# Notebook: a three-helix minibinder on an HPt domain

## The surface under the binder

The target was an HPt domain-containing protein from Gammaproteobacteria. HPt domains relay phosphate groups in bacterial signaling. The binder, a 78-residue minibinder, covered a mostly helical face of it. At one end lay an acidic and greasy stretch (K6, E9, I10, E12, I13, M14). In the middle were L47, H50, S51, K53, S54, L57 and L58, and at the other end D20, F21, L24, F25 and E28. The loop residues D3 and D16 sat at the edges.

All structures here were modelled, and every binding outcome was judged from those models, not measured.

Target sequence: MIDKQKFQEIKEIMGDGFDDFIKLFLQELQADIDILQHTADFDIIHLKAHSQKSSCLLMGAIELADIFLHIEQLAKDKKNVVKLIDKLPVLLKKISQIL

Starting binder, the first reference: QREDLRSIFRSIIRLARRARTRDERRDIRKRIKYFVRYLLDDIDDDDVVPDFDDDDEEYITDFLFRIIFRILRRKRKK

The two are predicted to dock like this:
């Protein structure tokens, strides 16, 4: 779920701010998942999925980043994203327990 | 180099703590953008796919800017 080496690298760079960084990352991830579950606007879905893909890659959350990448690609083509979005709450819960 | 990244980030935090004006905050955003570019170049040396693009740089820069100043504002309200 989390690339341990990338996670450790960010932790070392951030120093004392790391715990606050993680809390805000999880807060914004949860907020965007809530938006994705309640919107039909493919432009909003594309924007939010792209943004969270970037955040997840930075953190080493490779599995989440891959799901957001597929959501981004489907939203760009205006294809159905519901099944992928439905996976996100379970993964958020898992990553929250690891972090 | 990881030491360079740590030094740059620490300098940004030091400057952000003292920032009072819009011009100073804009300068700090530019420094965060430079840091993000340097950080992403370091990460892209790994076999990570997909690569980060210009839109990723801007989002991460804005993300870090929000995090840094949100944390500092919370500490200042005491």
């Amino acid at each position: 779920m989390i690339d341990k080496q990338k996670f450790q690298e960010i932790k070392e760079i951030m120093g004392d701010g790391f715990d606050d960084f993680i809390k805000l990352f999880l807060q914004e991830l949860q907020a965007d998942i809530d938006i994705l579950q309640h919107t039909a606007d493919f432009d909003i879905i594309h924007l939010k999925a792209h943004s969270q893909k970037s955040s997840c890659l930075l953190m080493g959350a490779i599995e989440l980043a891959d799901i957001f990448l597929h959501i981004e690609q489907l939203a760009k083509d205006k294809k159905n994203v519901v099944k992928l979005i439905d996976k996100l709450p379970v993964l958020l819960k898992k990553i929250s327990q690891i972090l | 180099q990881r030491e360079d990244l740590r030094s740059i980030f620490r300098s940004i935090i030091r400057l952000a703590r003292r920032a009072r004006t819009r011009d100073e905050r804009r300068d700090i955003r530019k420094r965060i953008k430079y840091f993000v570019r340097y950080l992403l170049d370091d990460i892209d040396d790994d076999d990570v796919v997909p690569d980060f693009d210009d839109d990723d740089e801007e989002y991460i820069t804005d993300f870090l800017f929000r995090i840094i100043f949100r944390i500092l504002r919370r500490k200042r309200k005491k």

In the starting model, binder helix 1 lay along target residues E9 to M14, helix 2 crossed near K6, I10 and L58, and helix 3 ran from S51 and S54 to D20 and L24.

## Helix 2 over E9 and I10

The first mutant carried I43→L. I43, on binder helix 2, made only glancing contact with the target's K6 and L58. Predicted binding was improved, and L43 joined the reference. The leucine now packed against target E9 and I10. Both side chains are greasy and equal in size, so the likely gain was a shape that reached the target better.

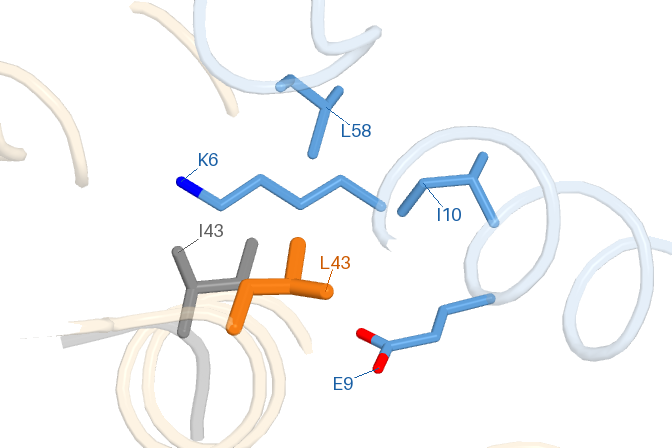
Close-up of I43→L, with the old side chain gray, the new one orange, and target residues K6, E9, I10 and L58 blue. In every panel, a dashed line is a polar contact in that particular model; the text follows the consensus of the predictions, so the two can differ.

The next mutant changed D42→Y, one position earlier on the same helix. D42 sat close to the target's E9, acid facing acid. The calculation favored the change, and Y42 was carried forward. The tyrosine packed on E9 and formed a hydrogen bond with it. Removing a probable charge repulsion while adding a polar group that can pair with an acid plausibly accounts for the gain.

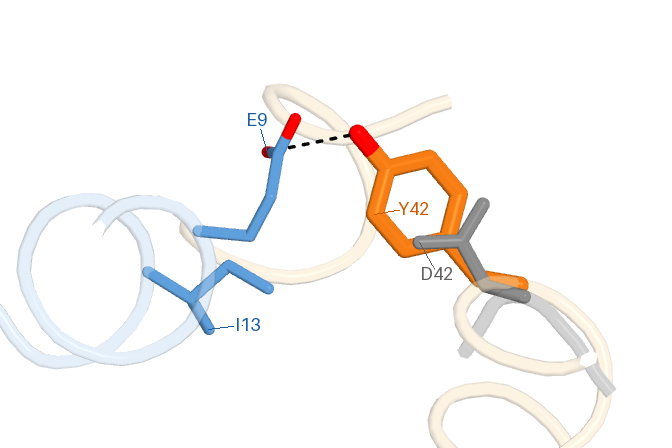
Close-up of D42→Y, with target residues E9 and I13 drawn.

Two changes then came together: D46→L near the end of helix 2, and Y59→F on helix 3. D46 had no steady target contact in the reference, whereas Y59 lay against the target's L47, H50 and S51. The pair was superior by the score, and both changes were kept. L46 now packed on E9, and F59 held the same three neighbors as the tyrosine had. This suggests that the tyrosine's hydroxyl was not needed there, but the two changes were never separated, so neither can claim the gain.

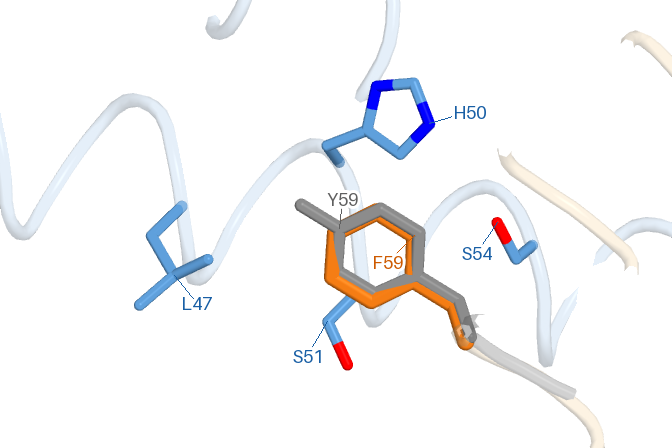
Close-up of Y59→F, with target residues L47, H50, S51 and S54 drawn.

## Helix 3 over F21 and S54, and the helix 1 edge

Another double mutant combined I60→M and F63→L, both on helix 3. I60 packed on the target's S54 and L58. F63 reached F21, F25, S55 and L58. There was a large predicted loss, and the reference stayed as it was. M60 kept both of its neighbors, but L63 kept only S55. A smaller side chain without an aromatic ring probably filled the space beside F21 and F25 poorly, though the test did not isolate position 63.

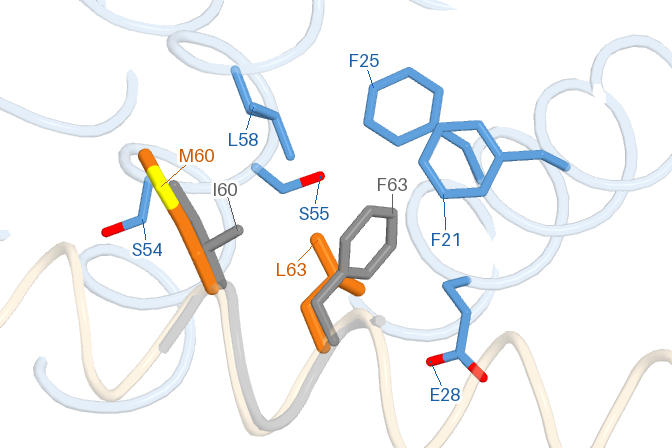
Close-up of I60→M and F63→L, with target residues F21, F25, E28, S54, S55 and L58 drawn.

On helix 1, R6→H was tried alone. R6 packed on the target's I13, formed a salt bridge with E12 and hydrogen-bonded to E12's backbone. Predicted binding was essentially unchanged, and R6 remained in the reference. H6 still packed on I13 and hydrogen-bonded to that residue's backbone instead. The retained I13 contact may have offset the lost salt bridge.

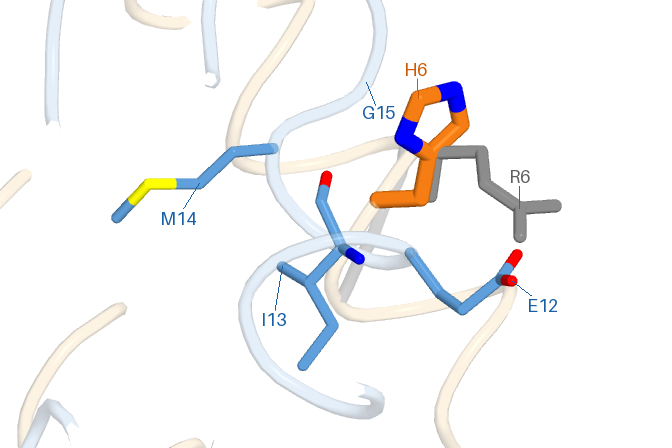
Close-up of R6→H, with target residues E12, I13, M14 and G15 drawn.

The following mutant paired V48→D, in the loop after helix 2, with K78→Q at the binder's C-terminus. Neither original residue had a steady target contact. The pair was computed to be favorable, and both changes entered the reference. The new residues did not touch the target steadily either, so the contacts do not explain the gain, nor do they show which change mattered.

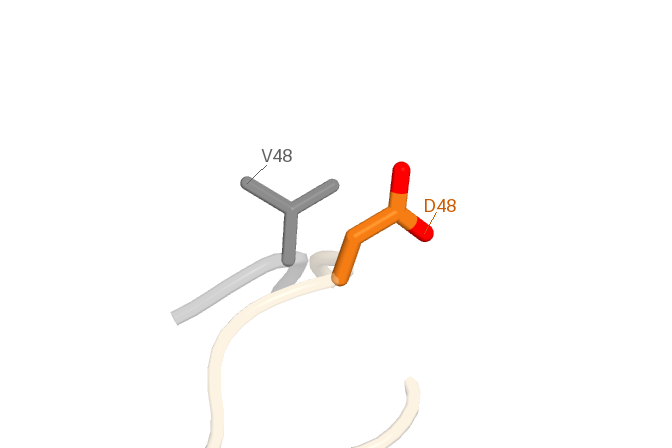
Close-up of V48→D, where no target residue is close enough to be drawn.

## The D20 end and the K53–S54 patch

Toward the far end of helix 3, I71→T was tested by itself. I71 packed on the target's D20 and L24. The change was disfavored by the calculation, so I71 stayed. T71 still met D20 but no longer packed on L24. Threonine is smaller and more polar than isoleucine, which likely left the greasy L24 less well covered.

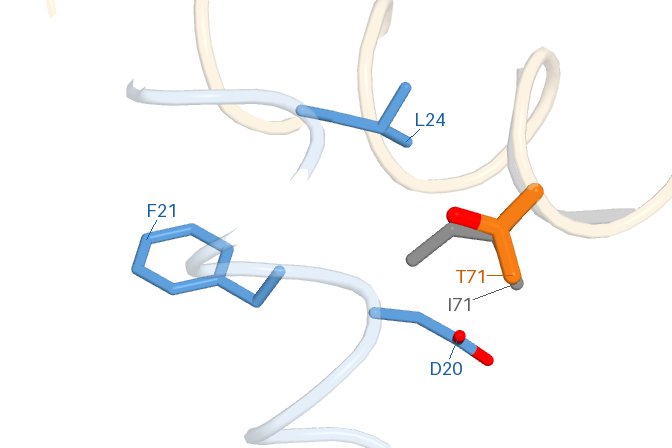
Close-up of I71→T, with target residues D20, F21 and L24 drawn.

D56→E and F59→G were then combined at the start of helix 3. D56 made a salt bridge with the target's K53 and both packed on and hydrogen-bonded to S54; F59 packed on L47, H50 and S51. Predicted binding was reduced, and neither change was kept. E56 packed on L57 instead of holding K53 and S54, while G59 made only slight contact with S54. Glycine has no side chain to replace the phenyl ring, a probable part of the loss, but the glutamate may have contributed too.

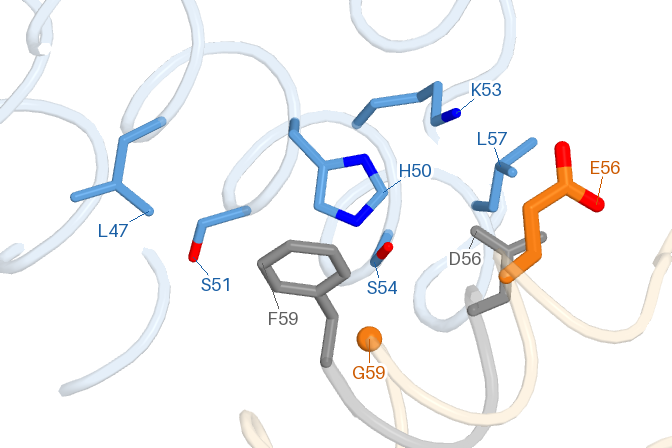
Close-up of D56→E and F59→G, with target residues L47, H50, S51, K53, S54 and L57 drawn.

## Charges and rings along helices 1 and 3

A further mutant joined R6→N on helix 1 to R66→P on helix 3. R6 packed on the target's I13, and R66 formed a salt bridge with E28. The result was strongly inferior by the score, and the reference did not change. The model placed neither new side chain confidently, so no new contacts can be read. Proline tends to disrupt helices and cannot replace arginine's charge, which makes it a plausible culprit, though not a proven one.

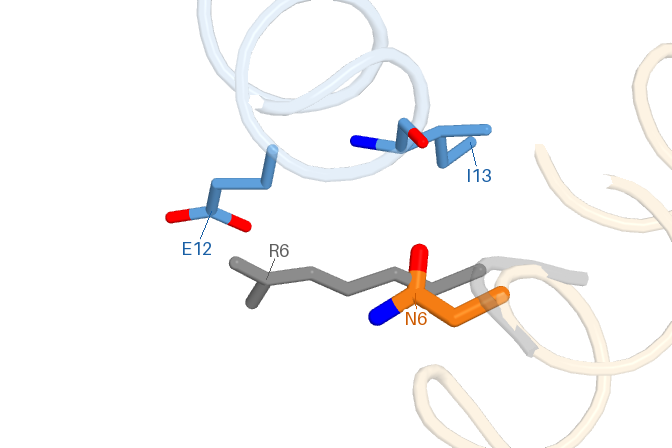
Close-up of R6→N, with target residues E12 and I13 drawn.

Three changes arrived together next: R2→V on helix 1, with F63→H and R74→M on helix 3. R2 paired with the target's E9 and packed on E12, F63 packed on F21, F25, S55 and L58, and R74 sat near K23, positive beside positive. This mutant was computed to be far less favorable, and all three changes were dropped. V2 kept only E12, H63 exchanged its packing for hydrogen bonds to E28 and S55, and M74 packed on L24. Losing a salt bridge and a large greasy contact probably outweighed the rest, but the shares cannot be divided.

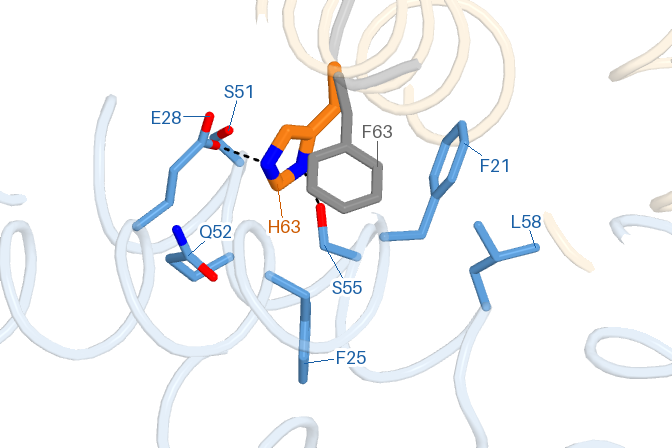
Close-up of F63→H, with target residues F21, F25, E28, S51, Q52, S55 and L58 drawn.

D56→L then tested position 56 alone. The aspartate still held its salt bridge with the target's K53 and its hydrogen bond to S54. The predicted loss was large, and D56 stayed. L56 packed on S54 but could make neither polar interaction. Here the likely reason is simple: a greasy side chain cannot answer a lysine's charge.

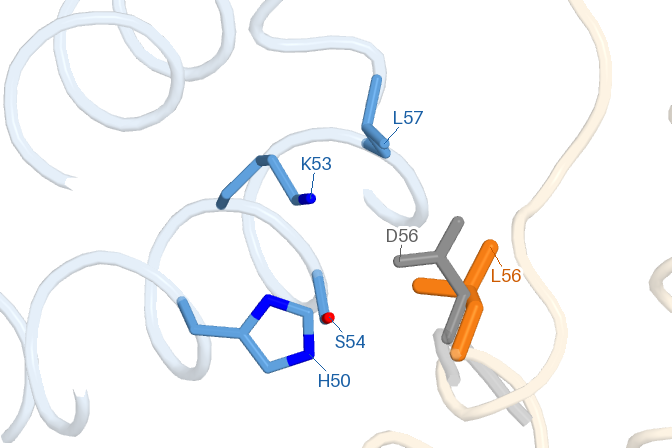
Close-up of D56→L, with target residues H50, K53, S54 and L57 drawn.

## The D3 loop and the helix 3 packing

D47→R reversed a charge in the loop after helix 2. D47 lay near the target's D3, another acid. Predicted binding rose, and R47 was carried forward. The arginine had no steady target contact in this model, so relief from the repulsion is a likelier reason than any new bond. Some neighboring contacts shifted as well.

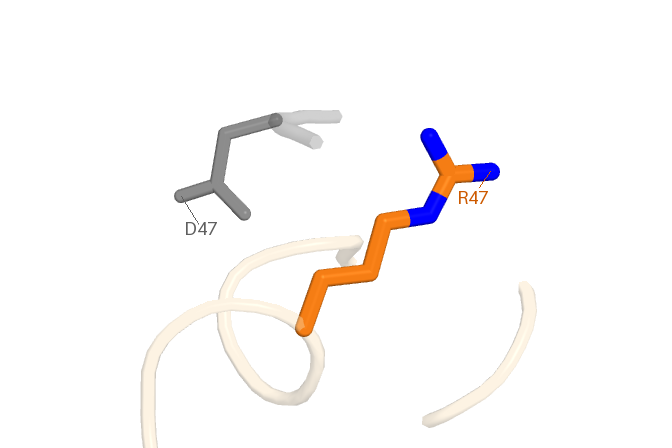
Close-up of D47→R, with the old binder laid onto the new pose and no target residue close enough to be drawn.

The next pair was R6→K on helix 1 and I60→V on helix 3. R6 packed on the target's I13, and I60 on S54. The calculation found no real difference, and the reference was left alone. K6 packed on E12 and I13, while V60 stayed on S54. Both changes were conservative, keeping a positive charge at one position and a branched, greasy side chain at the other, which fits the flat result.

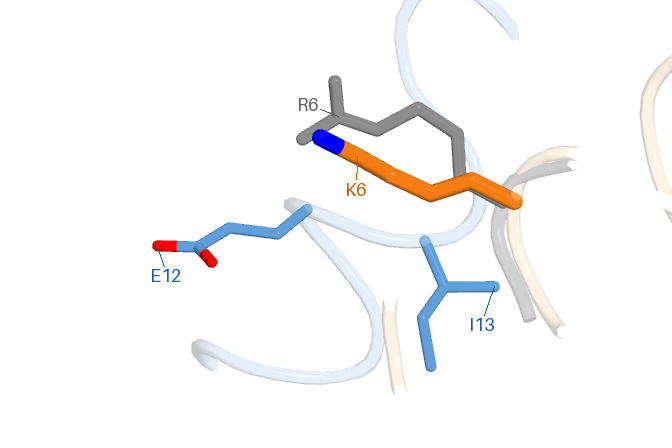
Close-up of R6→K, with target residues E12 and I13 drawn.

V36→A, I60→V and I67→L were then made together. V36, on helix 2, had no steady target contact; I60 packed on the target's S54, and I67 on F21 and L24. The trio was favored by the calculation, and all three changes were kept. A36 still had no steady contact, V60 packed on L58, and L67 on D20 and F21. R47 now formed a salt bridge with D3. The gain belongs to the set, and the contacts do not say which member drove it.

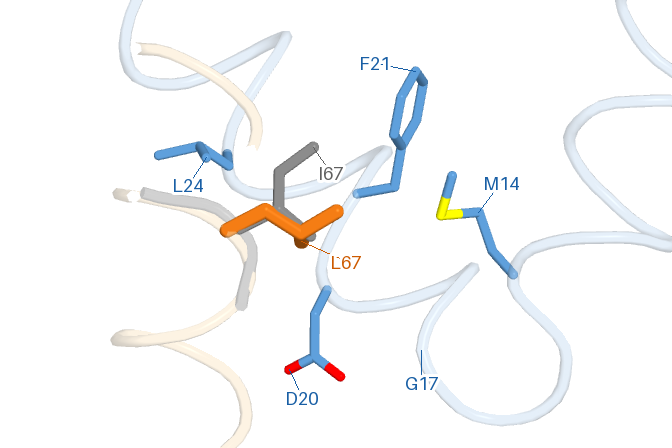
Close-up of I67→L, with target residues M14, G17, D20, F21 and L24 drawn.

## Helix 1 and the E9 contact

F9→Y on helix 1 was combined with D55→L at the start of helix 3. F9 packed on the target's M14, and D55 on H50. Predicted binding was reduced, and both original residues were retained. Y9 kept M14 and added a hydrogen bond to its backbone, while L55 still packed on H50. These contacts do not explain the loss, and the pair leaves its source open.

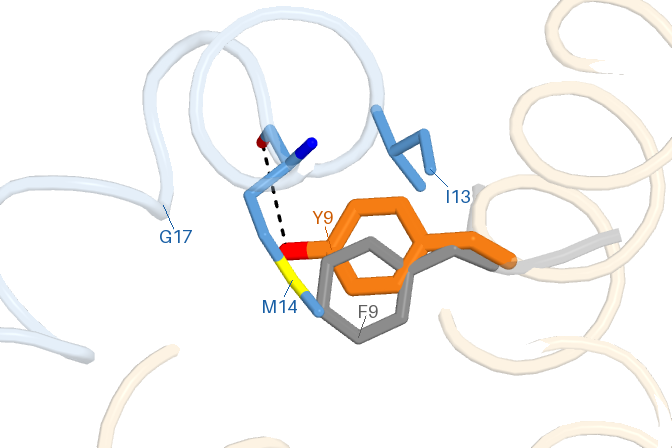
Close-up of F9→Y, with target residues I13, M14 and G17 drawn.

L5→Y on helix 1 was joined to Y42→K on helix 2. L5 packed on the target's I13; Y42 packed on E9 and I13 and hydrogen-bonded to E9. The pair was computed to be unfavorable, and the reference stood. Y5 still packed on I13, but K42 scarcely met E9, despite its opposite charge. The lost tyrosine contacts probably mattered, although Y5 may have played a part.

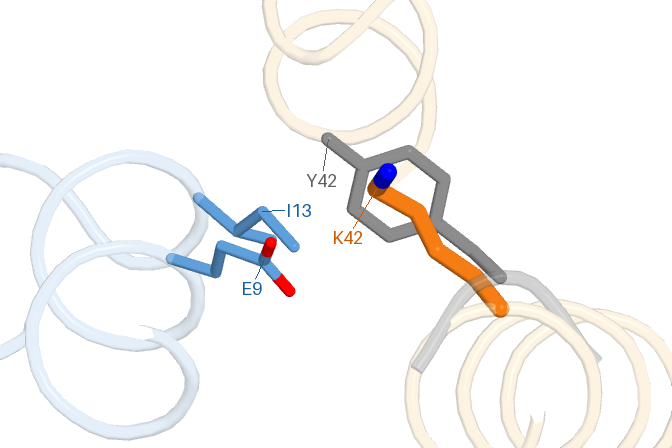
Close-up of Y42→K, with target residues E9 and I13 drawn.

The reference left standing was the best design overall, with a large predicted gain over the start. It carried V36→A, D42→Y, I43→L, D46→L, D47→R, V48→D, Y59→F, I60→V, I67→L and K78→Q.

Best design: QREDLRSIFRSIIRLARRARTRDERRDIRKRIKYFARYLLDYLDDLRDVPDFDDDDEEFVTDFLFRLIFRILRRKRKQ

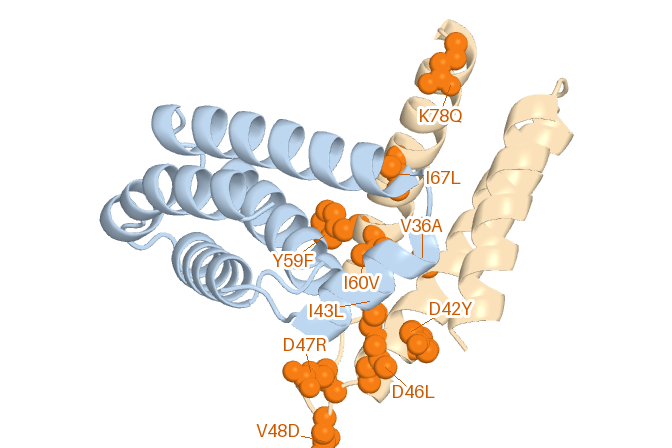
The whole final complex, with the target pale blue, the binder pale orange, and the side chains that differ from the start shown as orange spheres.

## What this surface wants from a binder

The predictions favor a greasy core with charges matched around it. On helix 3, position 63 seems to want phenylalanine against the target's F21 and F25: leucine and histidine both came with large losses, though always alongside other changes. Position 71 favors isoleucine over threonine beside L24. Position 59 appears to suit an aromatic ring near L47, H50 and S51, while position 60 tolerates valine.

The clearest polar requirement is aspartate at 56, facing K53 and S54. Leucine alone was much worse there, and glutamate did not help in its one, paired test. Arginine at 66 answers E28 and is best kept; proline there came with a large loss, in company with another change.

Near E9, the predictions favor tyrosine at 42 over aspartate and, less certainly, over lysine. Leucine suits position 43 and probably 46. At 47, arginine beats aspartate beside D3. Position 6 is more forgiving, since histidine and lysine both left the prediction about level with arginine.

What to avoid, then, is acid placed against E9 or D3, a greasy side chain in place of D56, and small or polar replacements where the binder covers F21, L24 and F25.